# Mutations in a minibinder against a ribbon-helix-helix protein

The target was a ribbon-helix-helix domain-containing protein from Alphaproteobacteria.

Target sequence: MTIAGHTTSISLEPIFWHALEDQARTAALPLSALVARIDAERIREADPPNLASAIRCWLLARVSQRDECLTLPTVPGA

Starting binder sequence: MNNERRTFDYTIGGVPLRVVADGDEVSATLEHGDRSMHLTMPAAIKSEAELERAIRMFKRMAKEWAADIRAAN

This is the structural model for those sequences.
Amino acid sequence: MTIAGHTTSISLEPIFWHALEDQARTAALPLSALVARIDAERIREADPPNLASAIRCWLLARVSQRDECLTLPTVPGA
Amino acid sequence: MNNERRTFDYTIGGVPLRVVADGDEVSATLEHGDRSMHLTMPAAIKSEAELERAIRMFKRMAKEWAADIRAAN
Repeated sequence: MTIAGHTTSISLEPIFWHALEDQARTAALPLSALVARIDAERIREADPPNLASAIRCWLLARVSQRDECLTLPTVPGA
Repeated sequence: MNNERRTFDYTIGGVPLRVVADGDEVSATLEHGDRSMHLTMPAAIKSEAELERAIRMFKRMAKEWAADIRAAN
């Protein structure tokens, strides 16, 4: 992240943006606060991924845990 | 030639939001004081409806950010 006055850059495909929104709503958090939490987890890793990648991985893990992914039908999406 | 680049400017709760639609990509810049956030949604636009959906999400983020700024007082 660039901090010449707090600049954050995130590039995510629509399906990830929408999933992130849903997770924030479920957690009763502002979307920006959820992003900040994921970023905090990211930087604790020995070799941190970029923020967009960390968000995608975080989302996948949440969906897998929540649904256990063993039996949930996958809906093709945009 | 028409570049299909369109710029939309909003102010949401005192936070300027600039949305740029260029080809299939939508990006947004939110700035307030010395803070900024630059968000990109590649491969987002297949129709005007999908552009509007993307803009709605970015507006919500701007509203959330405005509330966060207010709470920081």

Every structure and every statement about binding came from prediction, not measurement.

## The binder's helix and pairing strand

Step 1 changed binder tyrosine 10 to phenylalanine and methionine 61 to phenylalanine. Tyr10 had no consistent target contact, while Met61, in the helix, rested against target Leu31. The predicted verdict was stabilizing for binding, and the variant became the working design. Phe10 still made no consistent contact, whereas Phe61 reached target Leu31, Ser32 and Val35, and binder Met37 gained packing against target Thr8. The ring plausibly covered this largely nonpolar patch better, although neither mutation was tested alone.

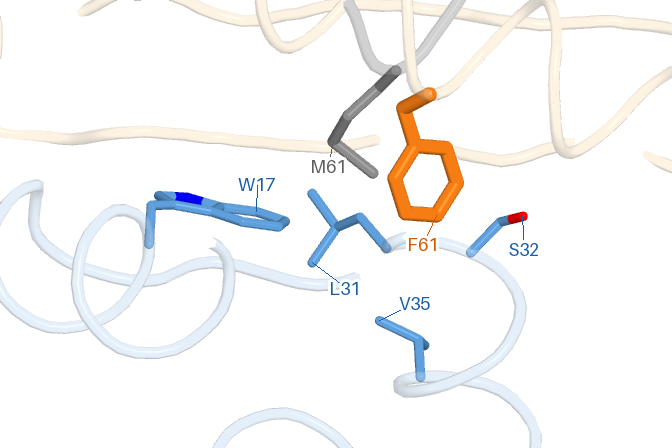
Methionine 61 to phenylalanine, with the old side chain in gray, the new one in orange, and target Trp17, Leu31, Ser32 and Val35 in blue. Throughout, dashed lines are the polar contacts of just the one model drawn; only those that persist from model to model count as bonds in the text.

Step 2 changed binder serine 36 to leucine. This strand residue made backbone hydrogen bonds with target His6 and Thr8 and also bonded to Thr7. The predicted call was essentially no effect on binding, and serine stayed. Leu36 kept the backbone pairing but lost the Thr7 bond, suggesting that this bond contributed little.

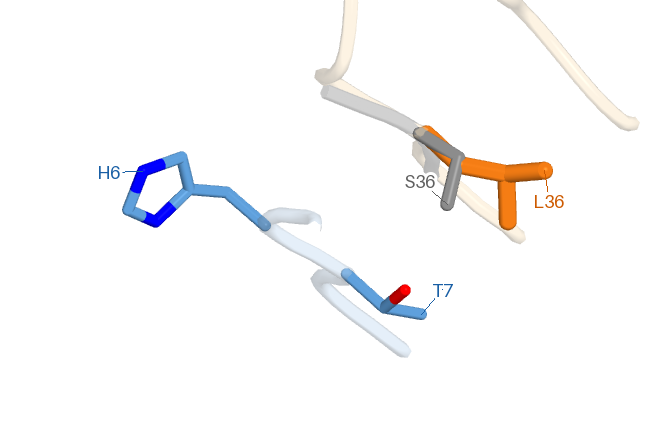
Serine 36 to leucine, beside target His6 and Thr7.

Step 3 changed binder methionine 41, which lay against target Pro14 and Trp17, to tyrosine. According to the prediction, this made the binder worse at holding the target, and it was not kept. Tyr41 touched the same residues, and binder Ala43 gained contact with target Pro14, so the contacts did not explain the decline.

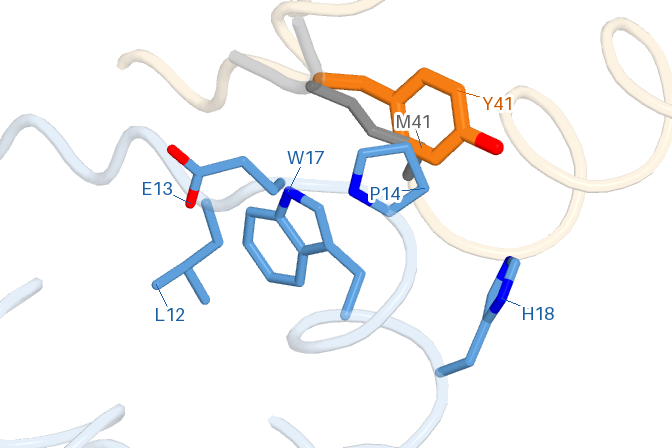
Methionine 41 to tyrosine, with target Leu12, Glu13, Pro14, Trp17 and His18.

Step 4 changed binder proline 42, a loop residue touching target Leu12 and Glu13, to asparagine. Its predicted affinity came out about even with the working design, which was retained. Asn42 still touched target Glu13, hydrogen-bonded to Ser11 and paired with the Leu12 backbone, while binder Asp34 lost contact with target Gly5. Unlike proline, asparagine has a backbone amide hydrogen to donate, but the added pairing brought no evident benefit here.

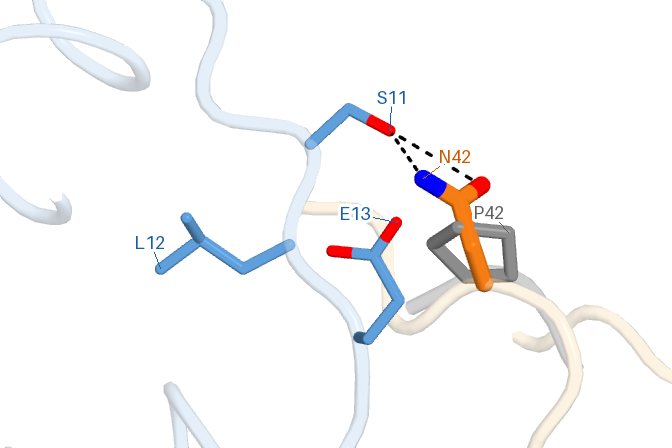
Proline 42 to asparagine, alongside target Ser11, Leu12 and Glu13.

## The strand's middle and flanking loops

Step 5 changed binder aspartate 34 to serine and leucine 39 to glutamine. Asp34 touched target Gly5 and paired with the His6 backbone, while Leu39 nestled against target Ile10 and Trp17. The computed verdict was strongly destabilizing for binding, and both mutations were discarded. No reliable bound arrangement emerged. A polar amide would plausibly suit that hydrophobic surface poorly, but this step alone could not separate the mutations.

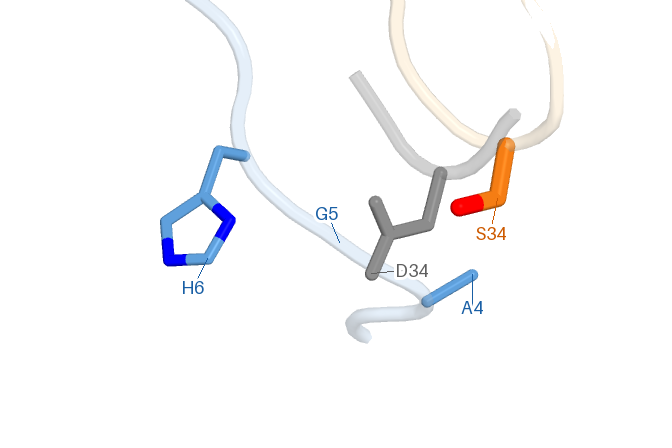
Aspartate 34 to serine, with the variant superimposed on the earlier design's pose near target Ala4, Gly5 and His6.

Step 6 changed only binder aspartate 34, the neighbor of target Gly5 and His6, to serine. The prediction called binding about unchanged, and aspartate stayed. Ser34 kept the backbone bond to target His6 and lost the Gly5 contact. By inference, glutamine at position 39 had been the main problem in the preceding step.

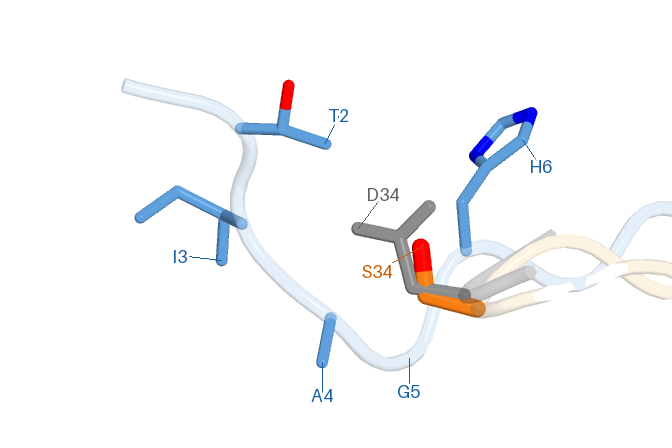
Aspartate 34 to serine, beside target Thr2 through His6.

Step 7 changed binder leucine 39 to phenylalanine and glutamate 64 to valine. Leu39 contacted target Ile10 and Trp17, while Glu64, in the helix, touched target Pro30 and hydrogen-bonded to the backbone of Leu31 and Ser32. As modelled, the binder became far worse at holding the target, and the pair was rejected. The variant could not be placed on the target with confidence. The ring may have been too bulky, and valine's side chain cannot accept hydrogen bonds at the start of a target helix; either or both could have mattered.

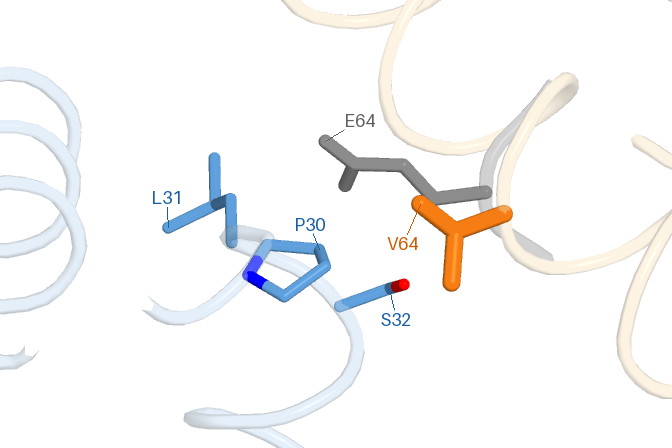
Glutamate 64 to valine, with target Pro30, Leu31 and Ser32.

Step 8 combined binder methionine 41 to tyrosine with proline 42 to asparagine. Met41 had covered target Pro14 and Trp17, and Pro42 had met target Leu12 and Glu13. The variant's predicted affinity came out ahead, and it became the working design. Tyr41 kept methionine's partners, and Asn42 paired with the target Leu12 backbone. Binder Ala43 gained contact with target Pro14, while binder Asp34 lost its packing against target Gly5. Since neither mutation had helped alone, they apparently depended on each other, perhaps because removing proline let the backbone accommodate the ring.

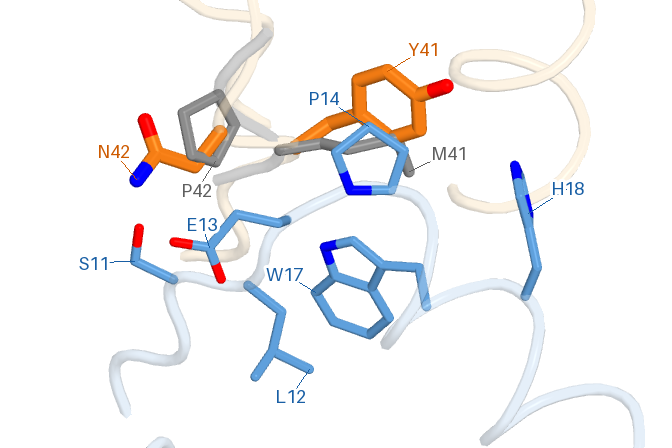
Methionine 41 to tyrosine and proline 42 to asparagine, with target Ser11 through Pro14, Trp17 and His18.

## The interface margins and the binder's amino terminus

Step 9 changed binder aspartate 34, now making only its backbone bond with target His6, to serine. The predicted verdict was neutral for binding, and the mutation was not adopted. Ser34 merely grazed target Gly5 and His6, suggesting that pairing at this loop position was dispensable.

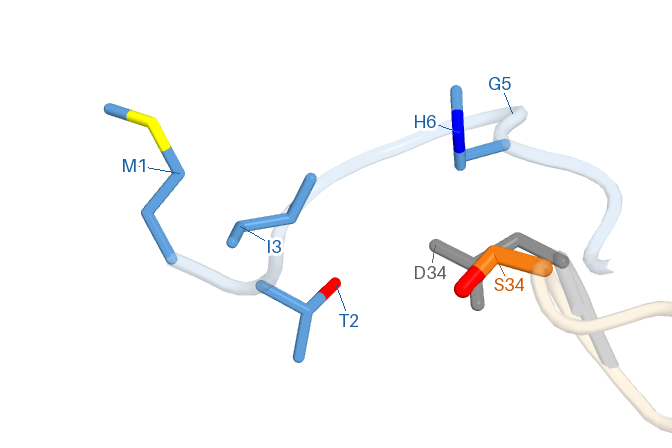
Aspartate 34 to serine, near target Met1, Thr2, Ile3, Gly5 and His6.

Step 10 changed binder methionine 1, which had no persistent target contact, to asparagine. The predicted call was enhanced binding, and the mutation joined the working design. Asn1 had no persistent contact either, so the interface offered no explanation for the gain.

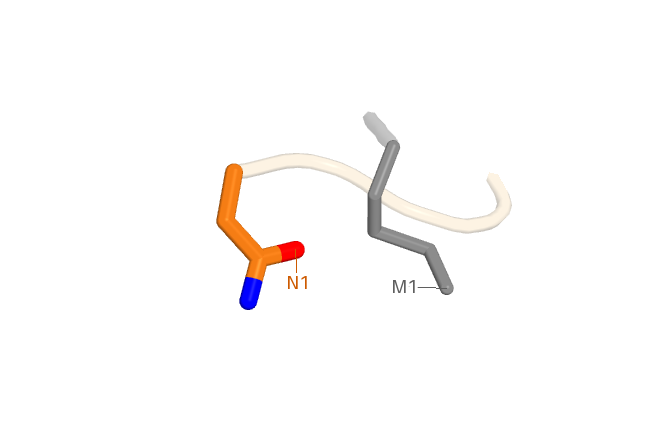
Methionine 1 to asparagine, with the old binder superimposed on the new pose and no target residue near enough to draw.

Step 11 changed binder aspartate 68, a helix residue hydrogen-bonded to target Ser32, to arginine. According to the prediction, the binder held the target about as well as before, and aspartate remained. Arg68 lay against target Ser32 and Ala33, so packing by the longer side chain may have offset the lost bond.

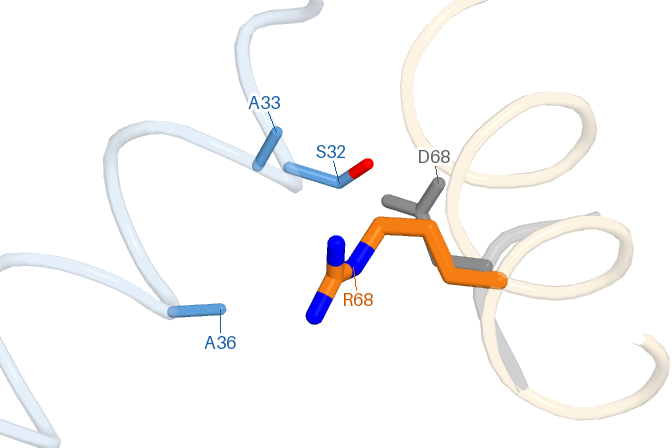
Aspartate 68 to arginine, beside target Ser32, Ala33 and Ala36.

Step 12 again changed binder aspartate 34 to serine; by now Asp34 only brushed target Ala4, Gly5 and His6. Set against the working design, the variant came out about even in computed affinity and was set aside. Ser34 made just a glancing contact with target His6, consistent with a peripheral role.

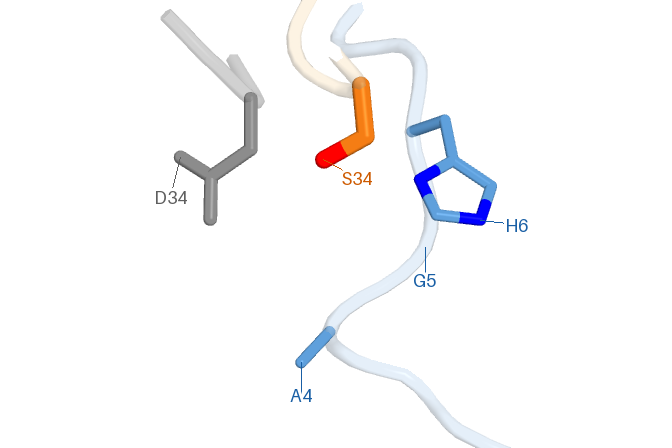
Aspartate 34 to serine, with target Ala4, Gly5 and His6.

## The strand's ends and the surface around target Trp17

Step 13 changed binder arginine 35 to glycine and asparagine 42 to glutamine. Arg35 lightly touched target Ile3, His6 and Thr8, and Asn42 paired with the target Leu12 backbone. The modelled verdict was strongly destabilizing for binding, and neither mutation was kept. Gly35 only skimmed target His6, while Gln42 retained the pairing, contacted target Ser11 through Glu13 and hydrogen-bonded to Ser11. Binder Tyr41 gained a hydrogen bond to target His18 and binder Phe61 reached target Trp17, but binder Asp68 lost its bond to target Ser32. Flexible glycine may have loosened the strand, although its effect was not isolated.

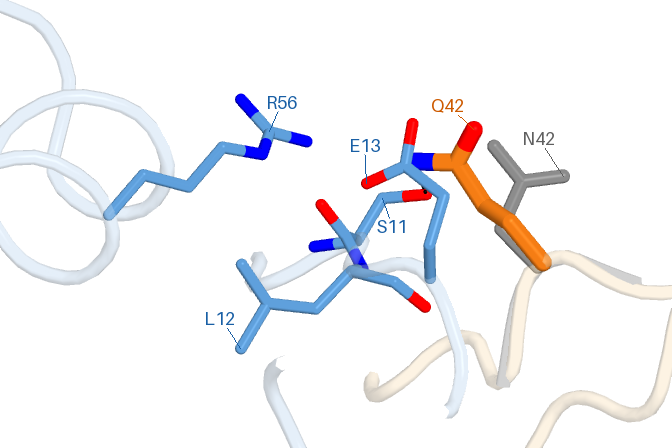
Asparagine 42 to glutamine, with target Ser11, Leu12, Glu13 and Arg56.

Step 14 changed binder alanine 43, which sat against target Pro14, to asparagine. The predicted call was greatly reduced binding, and alanine stayed. Asn43 scarcely reached target Glu13 and Pro14, although binder Tyr41 again bonded to target His18. A small methyl group probably fitted against the proline ring better than a larger, polar amide did.

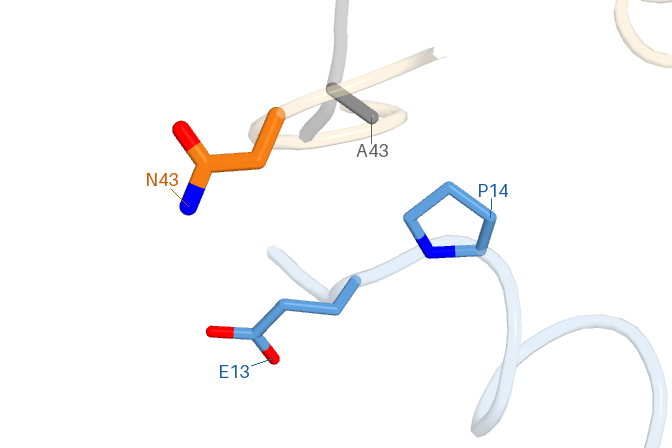
Alanine 43 to asparagine, beside target Glu13 and Pro14.

Step 15 changed binder serine 36 to proline and tyrosine 41 to phenylalanine. Ser36 bonded to target Thr7 and the His6 and Thr8 backbone, while Tyr41 touched target Pro14 and Trp17. By the prediction, the pair left the binder far worse at holding the target, and it was dropped. Pro36 touched target Thr7 but kept only the Thr8 bond, whereas Phe41 retained tyrosine's partners and added target His18. Proline's lack of an amide hydrogen likely interrupted strand pairing, though losing the tyrosine hydroxyl could also have contributed.

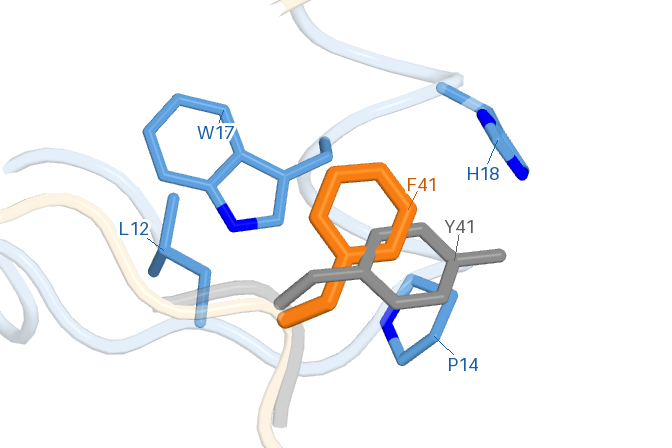
Tyrosine 41 to phenylalanine, with target Leu12, Pro14, Trp17 and His18.

Step 16 changed binder arginine 35 to tyrosine and histidine 38 to aspartate. Arg35 grazed target Ile3, His6 and Thr8, while His38 paired with the backbone of target Thr8 and Ile10 and touched Ser9. Expected affinity came out roughly level with the working design, which stood. Tyr35 leaned on target His6, and Asp38 preserved histidine's contacts. Position 38 was probably tolerant because its hydrogen bonds ran through the backbone.

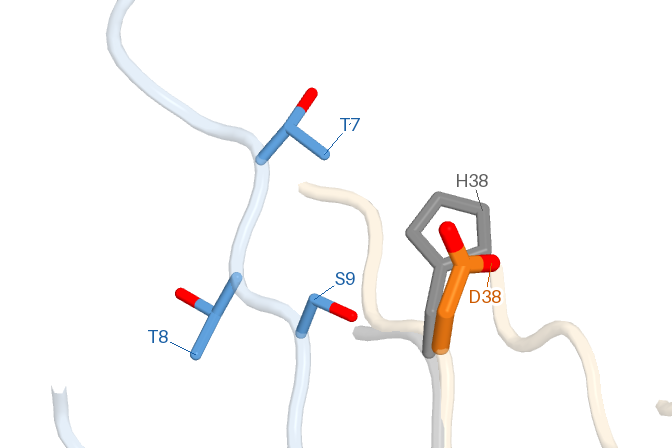
Histidine 38 to aspartate, alongside target Thr7, Thr8 and Ser9.

Step 17 changed binder arginine 35 to proline and methionine 57 to glutamine. Arg35 had faint contacts with target Ile3, His6 and Thr8, whereas Met57, in the helix, packed against target Trp17, Glu21 and Leu31. The predicted verdict was strongly destabilizing for binding, and the variant was rejected. Pro35 touched target Gly5, and Gln57 touched target Trp17 and bonded to its backbone but no longer met Glu21 or Leu31. Binder Ser36 and Asp68 lost their bonds to target His6 and Ser32, respectively, while binder Met37 reached target Ile3 and binder Glu64 bonded to target Ser32. A distorted strand, reduced hydrophobic packing or both could have been responsible.

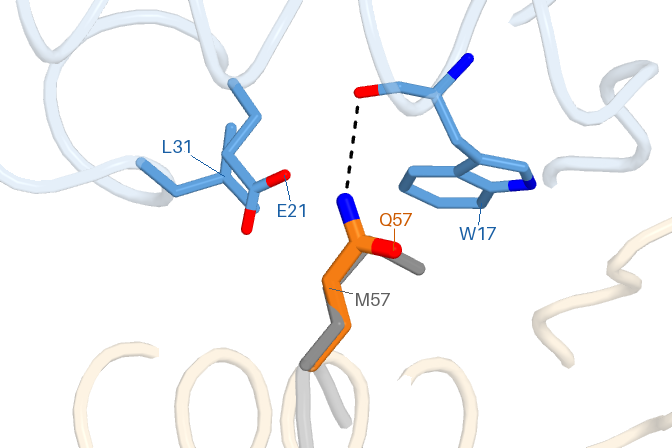
Methionine 57 to glutamine, with target Trp17, Glu21 and Leu31.

## The whole interface

The best design was the one reached at step 10, carrying methionine 1 to asparagine, tyrosine 10 to phenylalanine, methionine 41 to tyrosine, proline 42 to asparagine and methionine 61 to phenylalanine. It was predicted to bind far better than the starting design, with a confidently modelled interface.

Final binder sequence: NNNERRTFDFTIGGVPLRVVADGDEVSATLEHGDRSMHLTYNAAIKSEAELERAIRMFKRFAKEWAADIRAAN

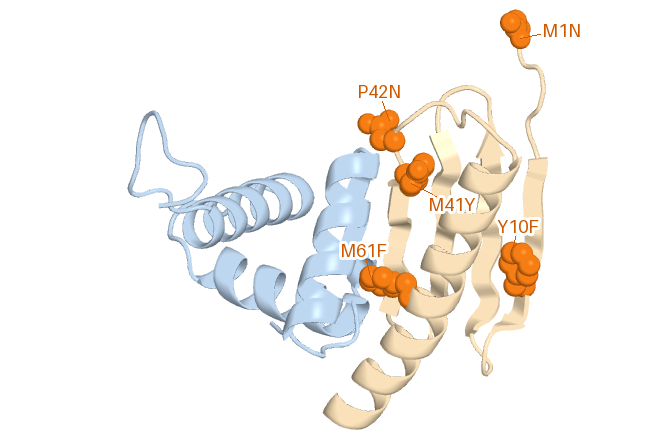
The final complex, with the target in pale blue, the binder in pale orange and side chains differing from the start as orange spheres.

The predictions favored a binder strand whose backbone paired with target His6, Thr8, Ile10 and Leu12 through positions 36, 38 and 40, continuing into loop position 42. Beside it, they favored nonpolar packing: Leu39 against target Ile10 and Trp17, Met57 against target Trp17 and Leu31, a small Ala43 against target Pro14, and probably an aromatic Phe61 against target Leu31 and Val35. Binder Tyr41 helped only together with Asn42. Around this core, binder Arg53 and Arg60 formed salt bridges with target Glu21, though neither was varied, and binder Glu64 bonded to the target Leu31 backbone.

Binder positions 34, 38 and 68 tolerated the substitutions tried. The predictions disfavored asparagine at 43 and, by inference, glutamine at 39. On the weaker evidence of paired mutations, they also argued against proline at 35 or 36, glycine at 35, phenylalanine at 39, glutamine at 57 and valine at 64. Overall, they favored intact strand pairing and closely fitted hydrophobic side chains over additional hydrogen bonds at the margins.